Side-chain replacements in a minibinder against a putative 3-methyladenine DNA glycosylase

The target is a putative 3-methyladenine DNA glycosylase, or possibly one domain of it, from a candidate division Zixibacteria bacterium.

Target sequence: MSARIVEVEAYIGTDDPACHAARGRTERNAVMFGPPGYSYIYFIYGMYHCLNFVTEPEDRPAAVLLRAAEPVDGIELMQQRSSNSKLHELLNGPGKFCRAFGLGRGQNGIDLTGGELYLEDRQEEVANMGQSCRIGISVGKDLPWRFFDRESKSVSG

Starting binder, 94 residues: QSRAAEWRAARRAGASVPELRHLAVLLFGPDIEDDPELLEEFERISAALGRALIAAGADDPDRNPKLPEDARRELERRLERLVERYEERQRERQ

Modelled complex:
């Protein structure tokens, strides 16, 4: 099962009031204070998981939220898990991504450089990258840390 | 204390219930996580909000359709009550 990332948001630590770590370490966000290249998965509304990638050295709590992707391999399983056959609706939101990929608390704090869940750089360039303010946050609304592929129909917003 | 005032200012400014919930995580998260009673109520409020959003047409956490007015008022009241309980617990910590 694989997908191409087309939309992300950056949360840049203590200078970012919308970052989960802005007010300090908790048991739930401790992964953000660890080494880069690990997943940080949180649960919201009693029903959605959201996948983040930790990006800074230990004790610098920063992460990237995966907001949307284009399905590549394993589409039938994604469709079954999502109860949705429309290709560009399978992964066009952070909760949808985790549902389609079957990700939950069991994949929190895992090494993304190999194994069960991992990131690859396939040297693809985004010819028409968009940048905007982040979606669904209550503070730091003016910070322009959302990045997306303007050509993709899978972008969430 | 000043965190509670910040939360209330956002409510007076017309922040949506999802925004108010998110702000509560940012302002009070560590203190809520350290208090089992606050955490339990916060999780119940968050789940109730999720159910209301799905009933209103949401299919992802960032798709925030308008809530029915009575659901919106009830959820706002529960969040404000949580903030009041947070304040009470802070005063008990000397």
């Amino acid at each position: 099962m694989s997908a191409r990332i087309v939309e992300v948001e950056a949360y840049i630590g203590t200078d970012d009031p919308a970052c989960h770590a802005a007010r300090g370490r908790t048991e739930r966000n401790a992964v953000m204070f660890g080494p880069p290249g690990y997943s940080y998965i949180y649960f919201i509304y009693g029903m959605y998981h959201c996948l983040n990638f930790v990006t800074e050295p230990e004790d610098r709590p920063a992460a990237v939220l995966l907001r949307a992707a284009e399905p590549v391999d394993g589409i039938e399983l994604m469709q079954q898990r999502s109860s949705n056959s429309k290709l560009h609706e399978l992964l066009n939101g952070p909760g949808k991504f985790c549902r389609a990929f079957g990700l939950g608390r069991g994949q929190n704090g895992i090494d993304l450089t190999g194994g069960e869940l991992y990131l690859e750089d396939r040297q693809e360039e985004v010819a028409n990258m968009g940048q905007s303010c982040r979606i669904g946050i209550s503070v730091g609304k003016d910070l322009p840390w959302r990045f997306f592929d303007r050509e993709s129909k899978s972008v969430s917003g | 204390q000043s965190r509670a005032a910040e939360w209330r200012a956002a409510r007076r400014a017309g922040a949506s219930v999802p925004e108010l919930r998110h702000l509560a995580v940012l302002l009070f998260g560590p203190d809520i996580e350290d208090d089992p009673e606050l955490l339990e109520e916060f999780e119940r409020i968050s789940a109730a909000l999720g159910r209301a959003l799905i009933a209103a047409g949401a299919d992802d956490p960032d798709r925030n359709p308008k809530l029915p007015e009575d659901a919106r008022r009830e959820l706002e009241r529960r969040l404000e009550r949580l903030v009041e309980r947070y304040e009470e617990r802070q005063r008990e910590r000397q």

The target site consists largely of loops, spanning Pro17 to Arg28, Tyr45 and Gly46, and Ile135 to Val139, alongside strand residues such as Ile44 and Arg67. All structures and binding outcomes here are computational estimates, and none has been measured. The starting design, which has no reliable modelled placement, is the first incumbent, meaning the best design so far. Each variant is built on the incumbent and displaces it only by ranking higher.

1. With His22 to Trp, in the binder's second helix, predicted binding is weaker. Neither design docks convincingly, so contacts cannot explain the difference.

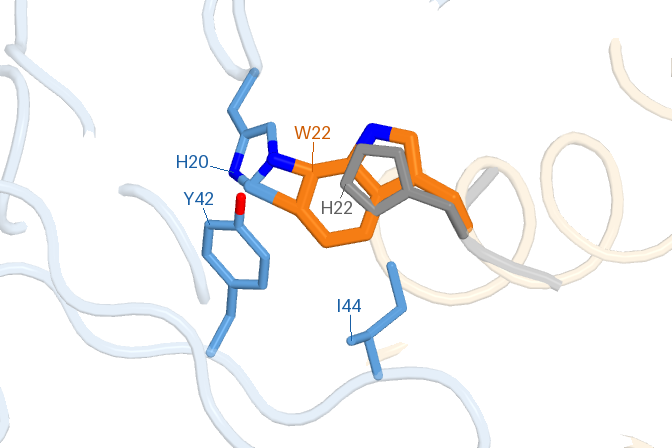
His22 to Trp near target His20, Tyr42 and Ile44, with the old binder laid onto the new pose (old side chain gray, new orange, target residues blue). Only one of the repeated predictions is pictured each time, with dashes for its possible hydrogen bonds; the discussion ignores those that don't recur across predictions.

2. Val25 to Glu, also in the second helix, ranks higher and becomes the incumbent. A defined pose emerges, in which the glutamate forms a salt bridge with target Arg28. This charge pairing, unavailable to valine, plausibly helps locate the helix.

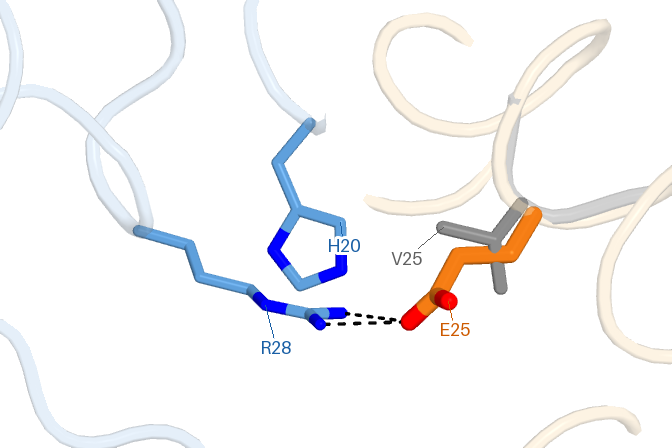
Val25 to Glu, with target His20 and Arg28.

3. Trp7 to Tyr, Arg21 to His and Ser46 to Asn are together predicted to be severely damaging, and the pose becomes uncertain. In the incumbent, Arg21 lies against target Ile44 and Tyr45, Ser46 hydrogen-bonds to the Tyr45 backbone, and Trp7 has no stable contact. The loss cannot be assigned to any one replacement.

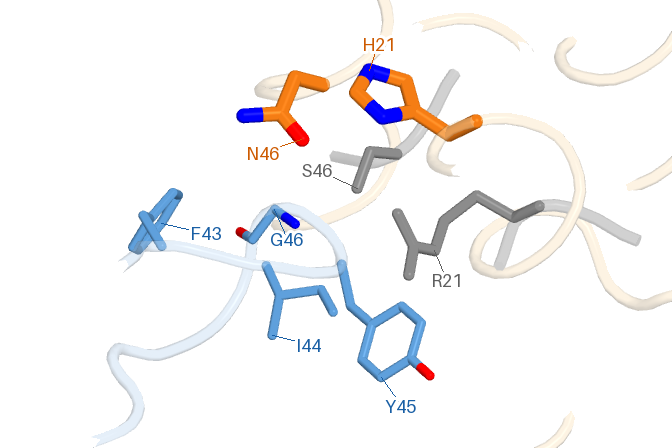
Ser46 to Asn and Arg21 to His, with target Phe43, Ile44, Tyr45 and Gly46.

4. The combination of His22 to Trp, Ser46 to Glu and Asp62 to Phe is predicted to be tolerated, without gain, so the incumbent stays. Position 22 leaves target Ile137 and Ser138 for His20, Tyr42, Ile44 and Tyr45, while Glu46 preserves the backbone bond to Tyr45. In the binder's loop, Phe62 trades a salt bridge with target Arg67 for nonpolar contact with Cys50, Leu65, Pro94, Ile135 and Gly136, and binder Asp60 takes up the bridge. Gains and losses may cancel.

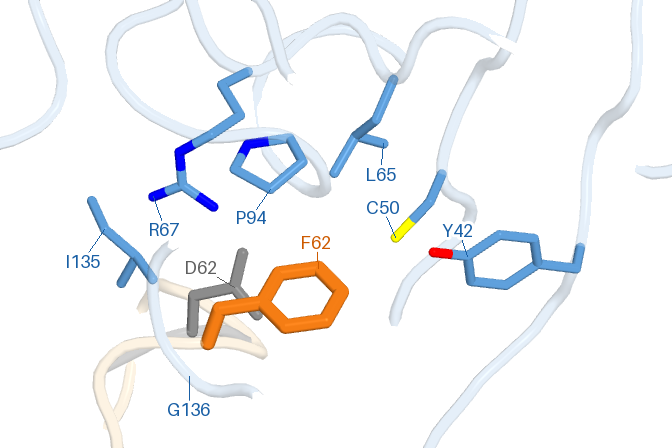
Asp62 to Phe, with target Cys50, Leu65, Arg67, Pro94, Ile135 and Gly136.

5. His22 to Trp alone, now in the Glu25 background, is strongly disfavored by the calculation. The histidine touches target Ile137 and hydrogen-bonds to both the side chain and backbone of Ser138. With tryptophan no dependable pose remains, suggesting that the larger ring does not make up for those bonds in this background.

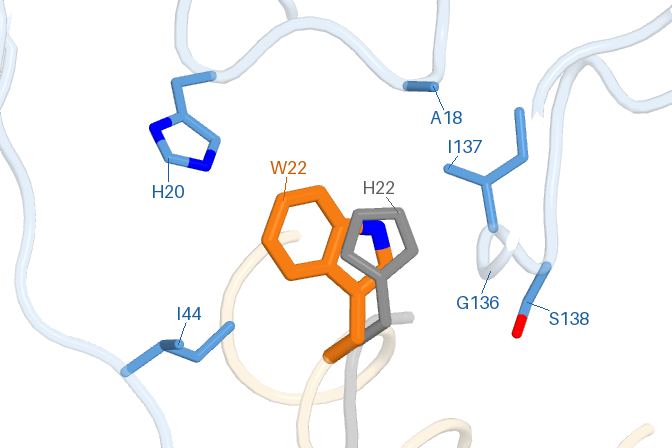
His22 to Trp, with target Ala18, His20, Ile44, Ile137 and Ser138.

6. Glu19 to Asn, Leu53 to Phe and Ile54 to Leu rank far lower, with no settled placement. Neutral asparagine cannot reproduce the salt bridge from Glu19 to target Lys141. The other replacements reshape third-helix side chains that rest on target Tyr45 and Met47, so either charge or fit could be responsible.

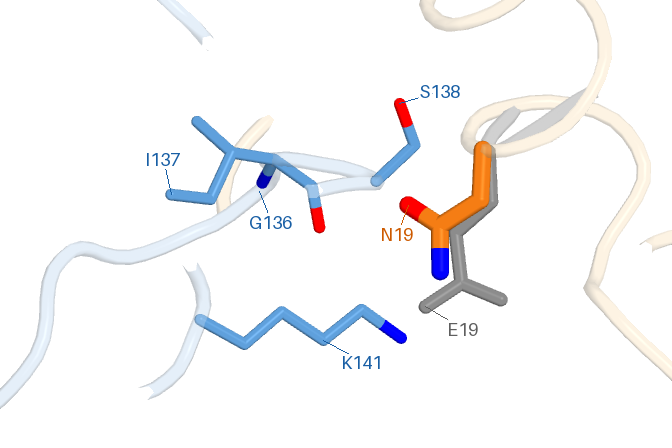
Glu19 to Asn, with the variant laid onto the earlier pose beside target Ile137, Ser138 and Lys141.

7. For His22 to Trp, Gly29 to Leu and Ser46 to Glu, predicted binding is stronger, and all three are carried forward. Trp22 gives up the Ser138 hydrogen bonds and nestles among target Ala18, Ile44, Ile137 and Val139. Leu29 reaches target Thr26 and Arg28, where glycine had no steady contact, and Glu46 bonds to the backbone of both Tyr45 and Gly46. Since tryptophan alone ranks lower, its value apparently depends on the accompanying replacements.

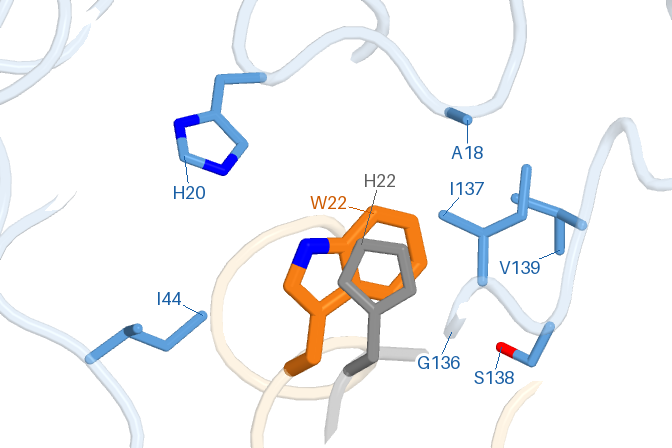
His22 to Trp, with target Ala18, Ile44, Ile137, Ser138 and Val139.

8. Arg21 to Trp is predicted to be advantageous and joins the incumbent. The arginine touches target Ile44 but sits close to the like charge of Arg28, whereas tryptophan lies against Tyr45. Relief of repulsion and the new aromatic contact probably both contribute.

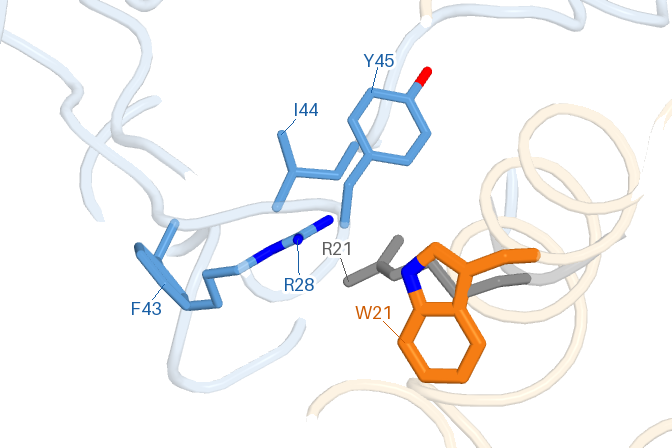
Arg21 to Trp, with target Arg28, Ile44 and Tyr45.

9. Predicted binding is much weaker with Trp22 to Gly, Leu23 to Ile and Gly50 to Ser, and the model cannot place the binder reliably. Glycine removes the ring that covers target Ala18 and Ile137 to Val139. Isoleucine alters a side chain touching Ser138, and serine may crowd the backbone hydrogen bond between binder Gly50 and target Tyr45. These effects are not separable.

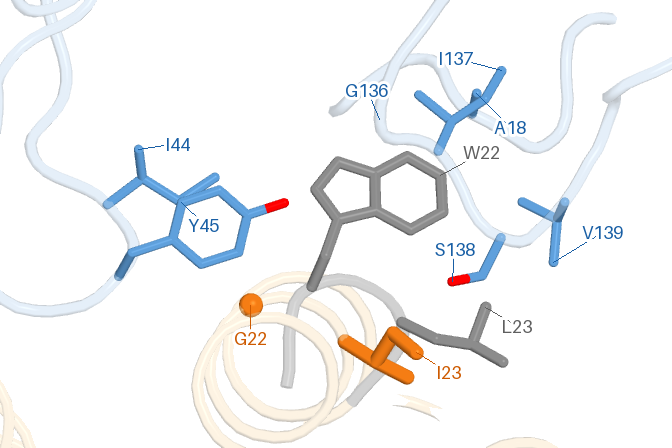
Trp22 to Gly and Leu23 to Ile, with target Ala18, Ile137, Ser138 and Val139.

10. The calculation heavily disfavors Glu6 to Lys, Glu46 to Ile and Asp62 to Leu, which leave the pose unresolved. Three carboxylates disappear at once: Glu6 pairs with target Arg23, Glu46 bonds to the backbone of Tyr45 and Gly46, and Asp62 engages Tyr45 and Arg67. Lysine could also repel Arg23.

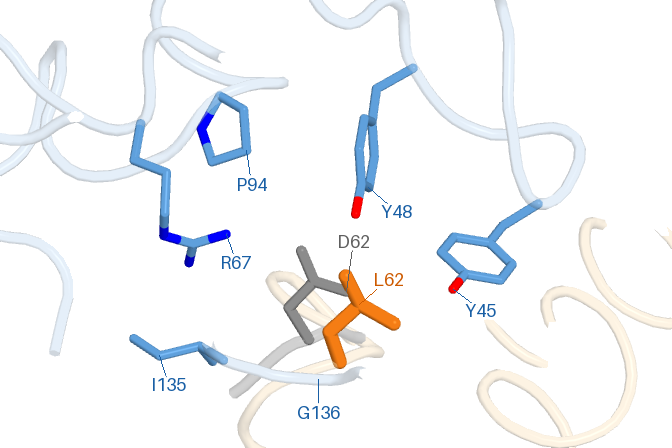
Asp62 to Leu, with target Tyr45, Tyr48, Arg67 and Gly136.

11. Asp62 to Phe by itself ranks about level with the incumbent and is not retained. The hydrogen bond to target Tyr45 and the salt bridge to Arg67 give way to ring contacts with Tyr45, Tyr48, Cys50, Pro94 and Gly136. This mixed surface seems to accept polar and aromatic partners about equally.

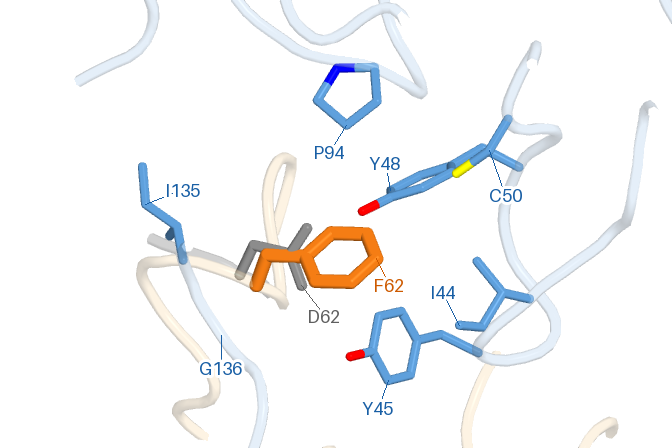
Asp62 to Phe, with target Tyr45, Tyr48, Cys50, Pro94 and Gly136.

12. Pro65 to Gly, in the binder's loop, is favored by the calculation and is kept. Neither residue contacts the target steadily, but binder Asp62 now reaches target Ile135. A more flexible backbone may let the loop settle, although the contacts offer little further explanation.

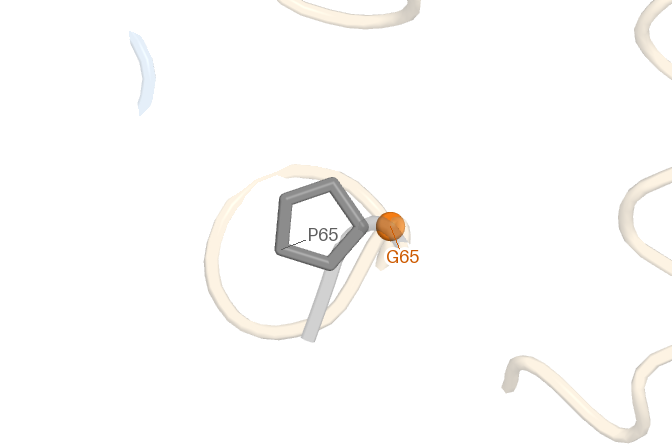
Pro65 to Gly, with no target residue near enough to be drawn.

13. Asp59 to Glu ranks lower. Both acids touch target Lys96 and form a salt bridge with it. Further along the binder's loop, however, Asp62 loses target Ile135 and Arg63 loses a hydrogen bond to Ser156, so the extra methylene may shift the loop in this background.

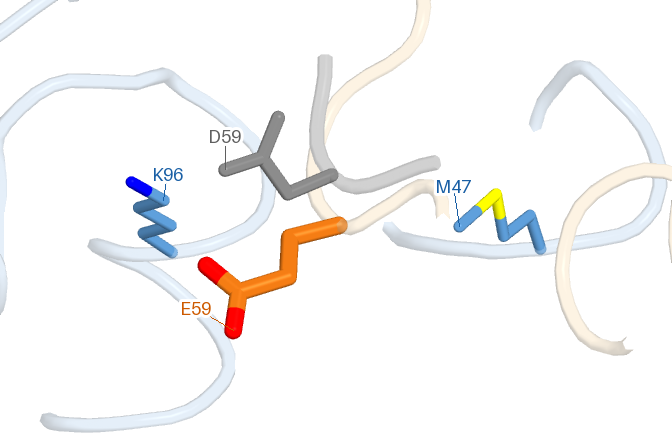
Asp59 to Glu, with target Met47 and Lys96.

14. Together, Trp21 to Leu, Leu26 to Ala and Arg63 to Phe are predicted to be very damaging, and no credible pose survives. The first two shrink side chains that meet target Tyr45 and the Ala18, His20 and Arg23 surface, respectively. Arg63, despite lying near target Arg67 and Arg146, forms a salt bridge with Glu7 and hydrogen bonds with Ser156, which phenylalanine's ring cannot supply. Any of these losses might matter.

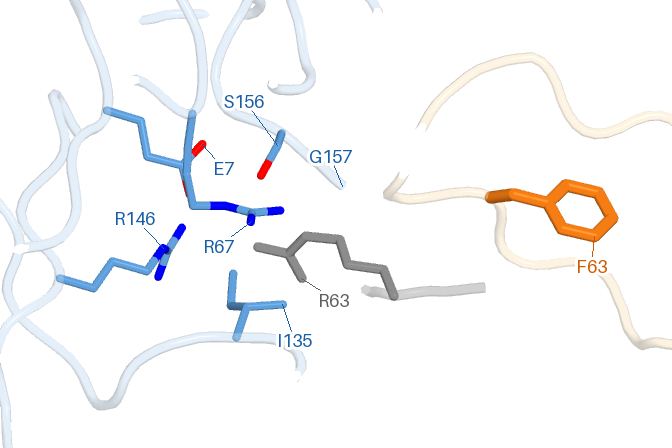
Arg63 to Phe, with the variant laid onto the earlier pose beside target Glu7, Arg67, Arg146 and Ser156.

15. Asp62 to Gly makes predicted binding far weaker. The position loses all steady contact, including its bonds to target Tyr45 and Arg67, and binder Trp22 slips away from Ser138 and Val139. As phenylalanine is tolerated, the likely problem is the vacated space rather than the missing charge alone.

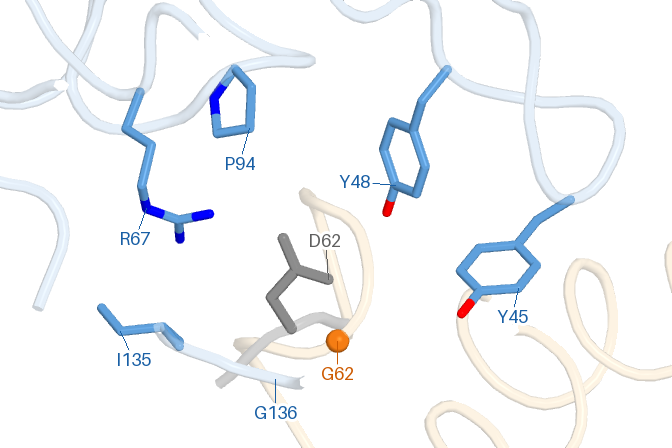
Asp62 to Gly, with target Tyr45, Arg67, Ile135 and Gly136.

16. The variant with Ile54 to Arg, Asp59 to Glu and Asp62 to Phe ranks higher and becomes the incumbent. Arg54 exchanges contact with target Met47 for a hydrogen bond to the Gly46 backbone, and Glu59 maintains the Lys96 bridge. Phe62 forgoes aspartate's polar bonds to sit among target Ile44, Tyr45, Tyr48, Cys50, Pro94, Ile135 and Gly136. Separately, Glu59 is disfavored and Phe62 is neutral in earlier backgrounds, but Arg54 is never tested alone, so the gain belongs to the combination.

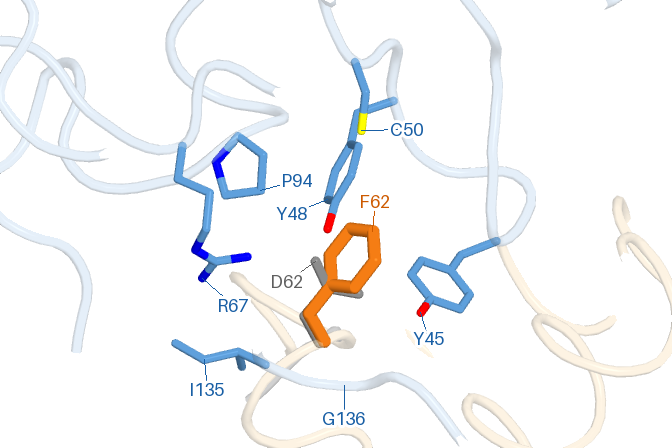
Asp62 to Phe, with target Tyr45, Tyr48, Cys50, Pro94, Ile135 and Gly136.

17. With Glu19 to Gln, Leu29 to Trp and Gly50 to Phe, the design ranks much lower and its placement becomes unreliable. In the incumbent, Glu19 shares a backbone-mediated hydrogen bond with target Ser138, Leu29 leans on Arg28, and Gly50 bonds backbone to backbone with Tyr45. Crowding at position 50 would fit both this result and the serine variant, but neither isolates it.

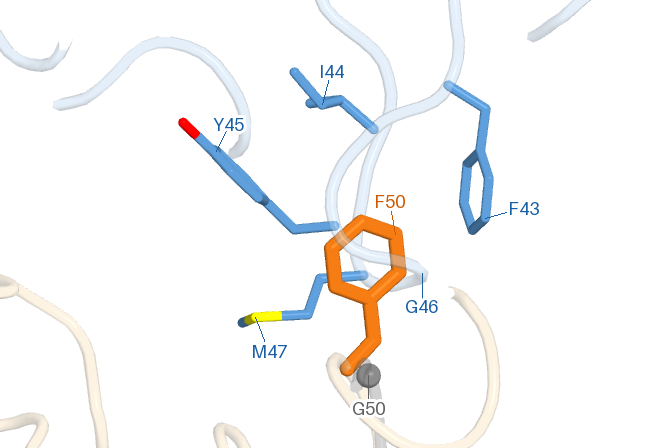
Gly50 to Phe, with the variant laid onto the earlier pose beside target Ile44, Tyr45, Gly46 and Met47.

18. Pro18 to Phe, in the second helix, is disfavored by the calculation. Proline fits against target Tyr45, which the larger ring only grazes. Binder Leu53 also loses Tyr45, and Glu19 and Leu23 lose Ser138, suggesting a displacement that the new contacts elsewhere do not offset.

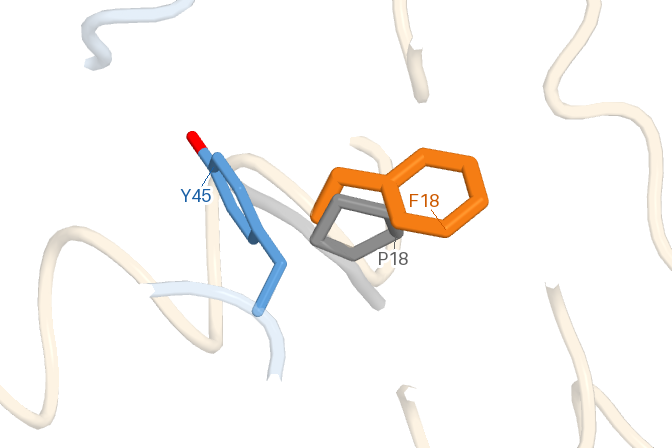
Pro18 to Phe, with target Tyr45.

The best design overall is variant 16, which ranks far above the start and has a confidently predicted interface. It carries Trp21, Trp22, Glu25, Leu29, Glu46, Arg54, Glu59, Phe62 and Gly65.

Final sequence: QSRAAEWRAARRAGASVPELWWLAELLFLPDIEDDPELLEEFERIEAALGRALRAAGAEDPFRNGKLPEDARRELERRLERLVERYEERQRERQ

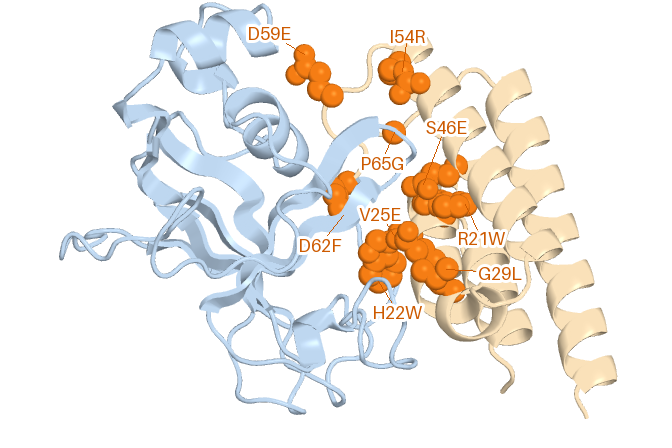
The final complex, with the target pale blue, the binder pale orange and side chains that differ from the start as orange spheres.

The predictions favor a binder that surrounds target Tyr45, using compact Pro18, aromatic Trp21, and Leu49 and Leu53, while Glu46, Gly50 and Arg54 hydrogen-bond to the backbone of target Tyr45 and Gly46. Position 62 needs a side chain that engages its cleft, whether aspartate or phenylalanine, and flexible glycine is preferred to proline at nearby 65. Tryptophan at 22 covers target Ala18 and Ile137 to Val139, but is favored only alongside other replacements.

Around this core, the favored design matches charges: binder Glu6, Glu59 and Asp60 face target Arg23, Lys96 and Arg67, and binder Arg63 faces Glu7. Glutamate at 25 helps establish the predicted pose, although its Arg28 bridge is absent from the final contacts. The calculations argue against a positive charge at 21 near target Arg28, a bulky ring at 18 and glycine at 62. On the weaker evidence of combined replacements, they also discourage enlarging Gly50 or stripping the polar groups at 46 and 63.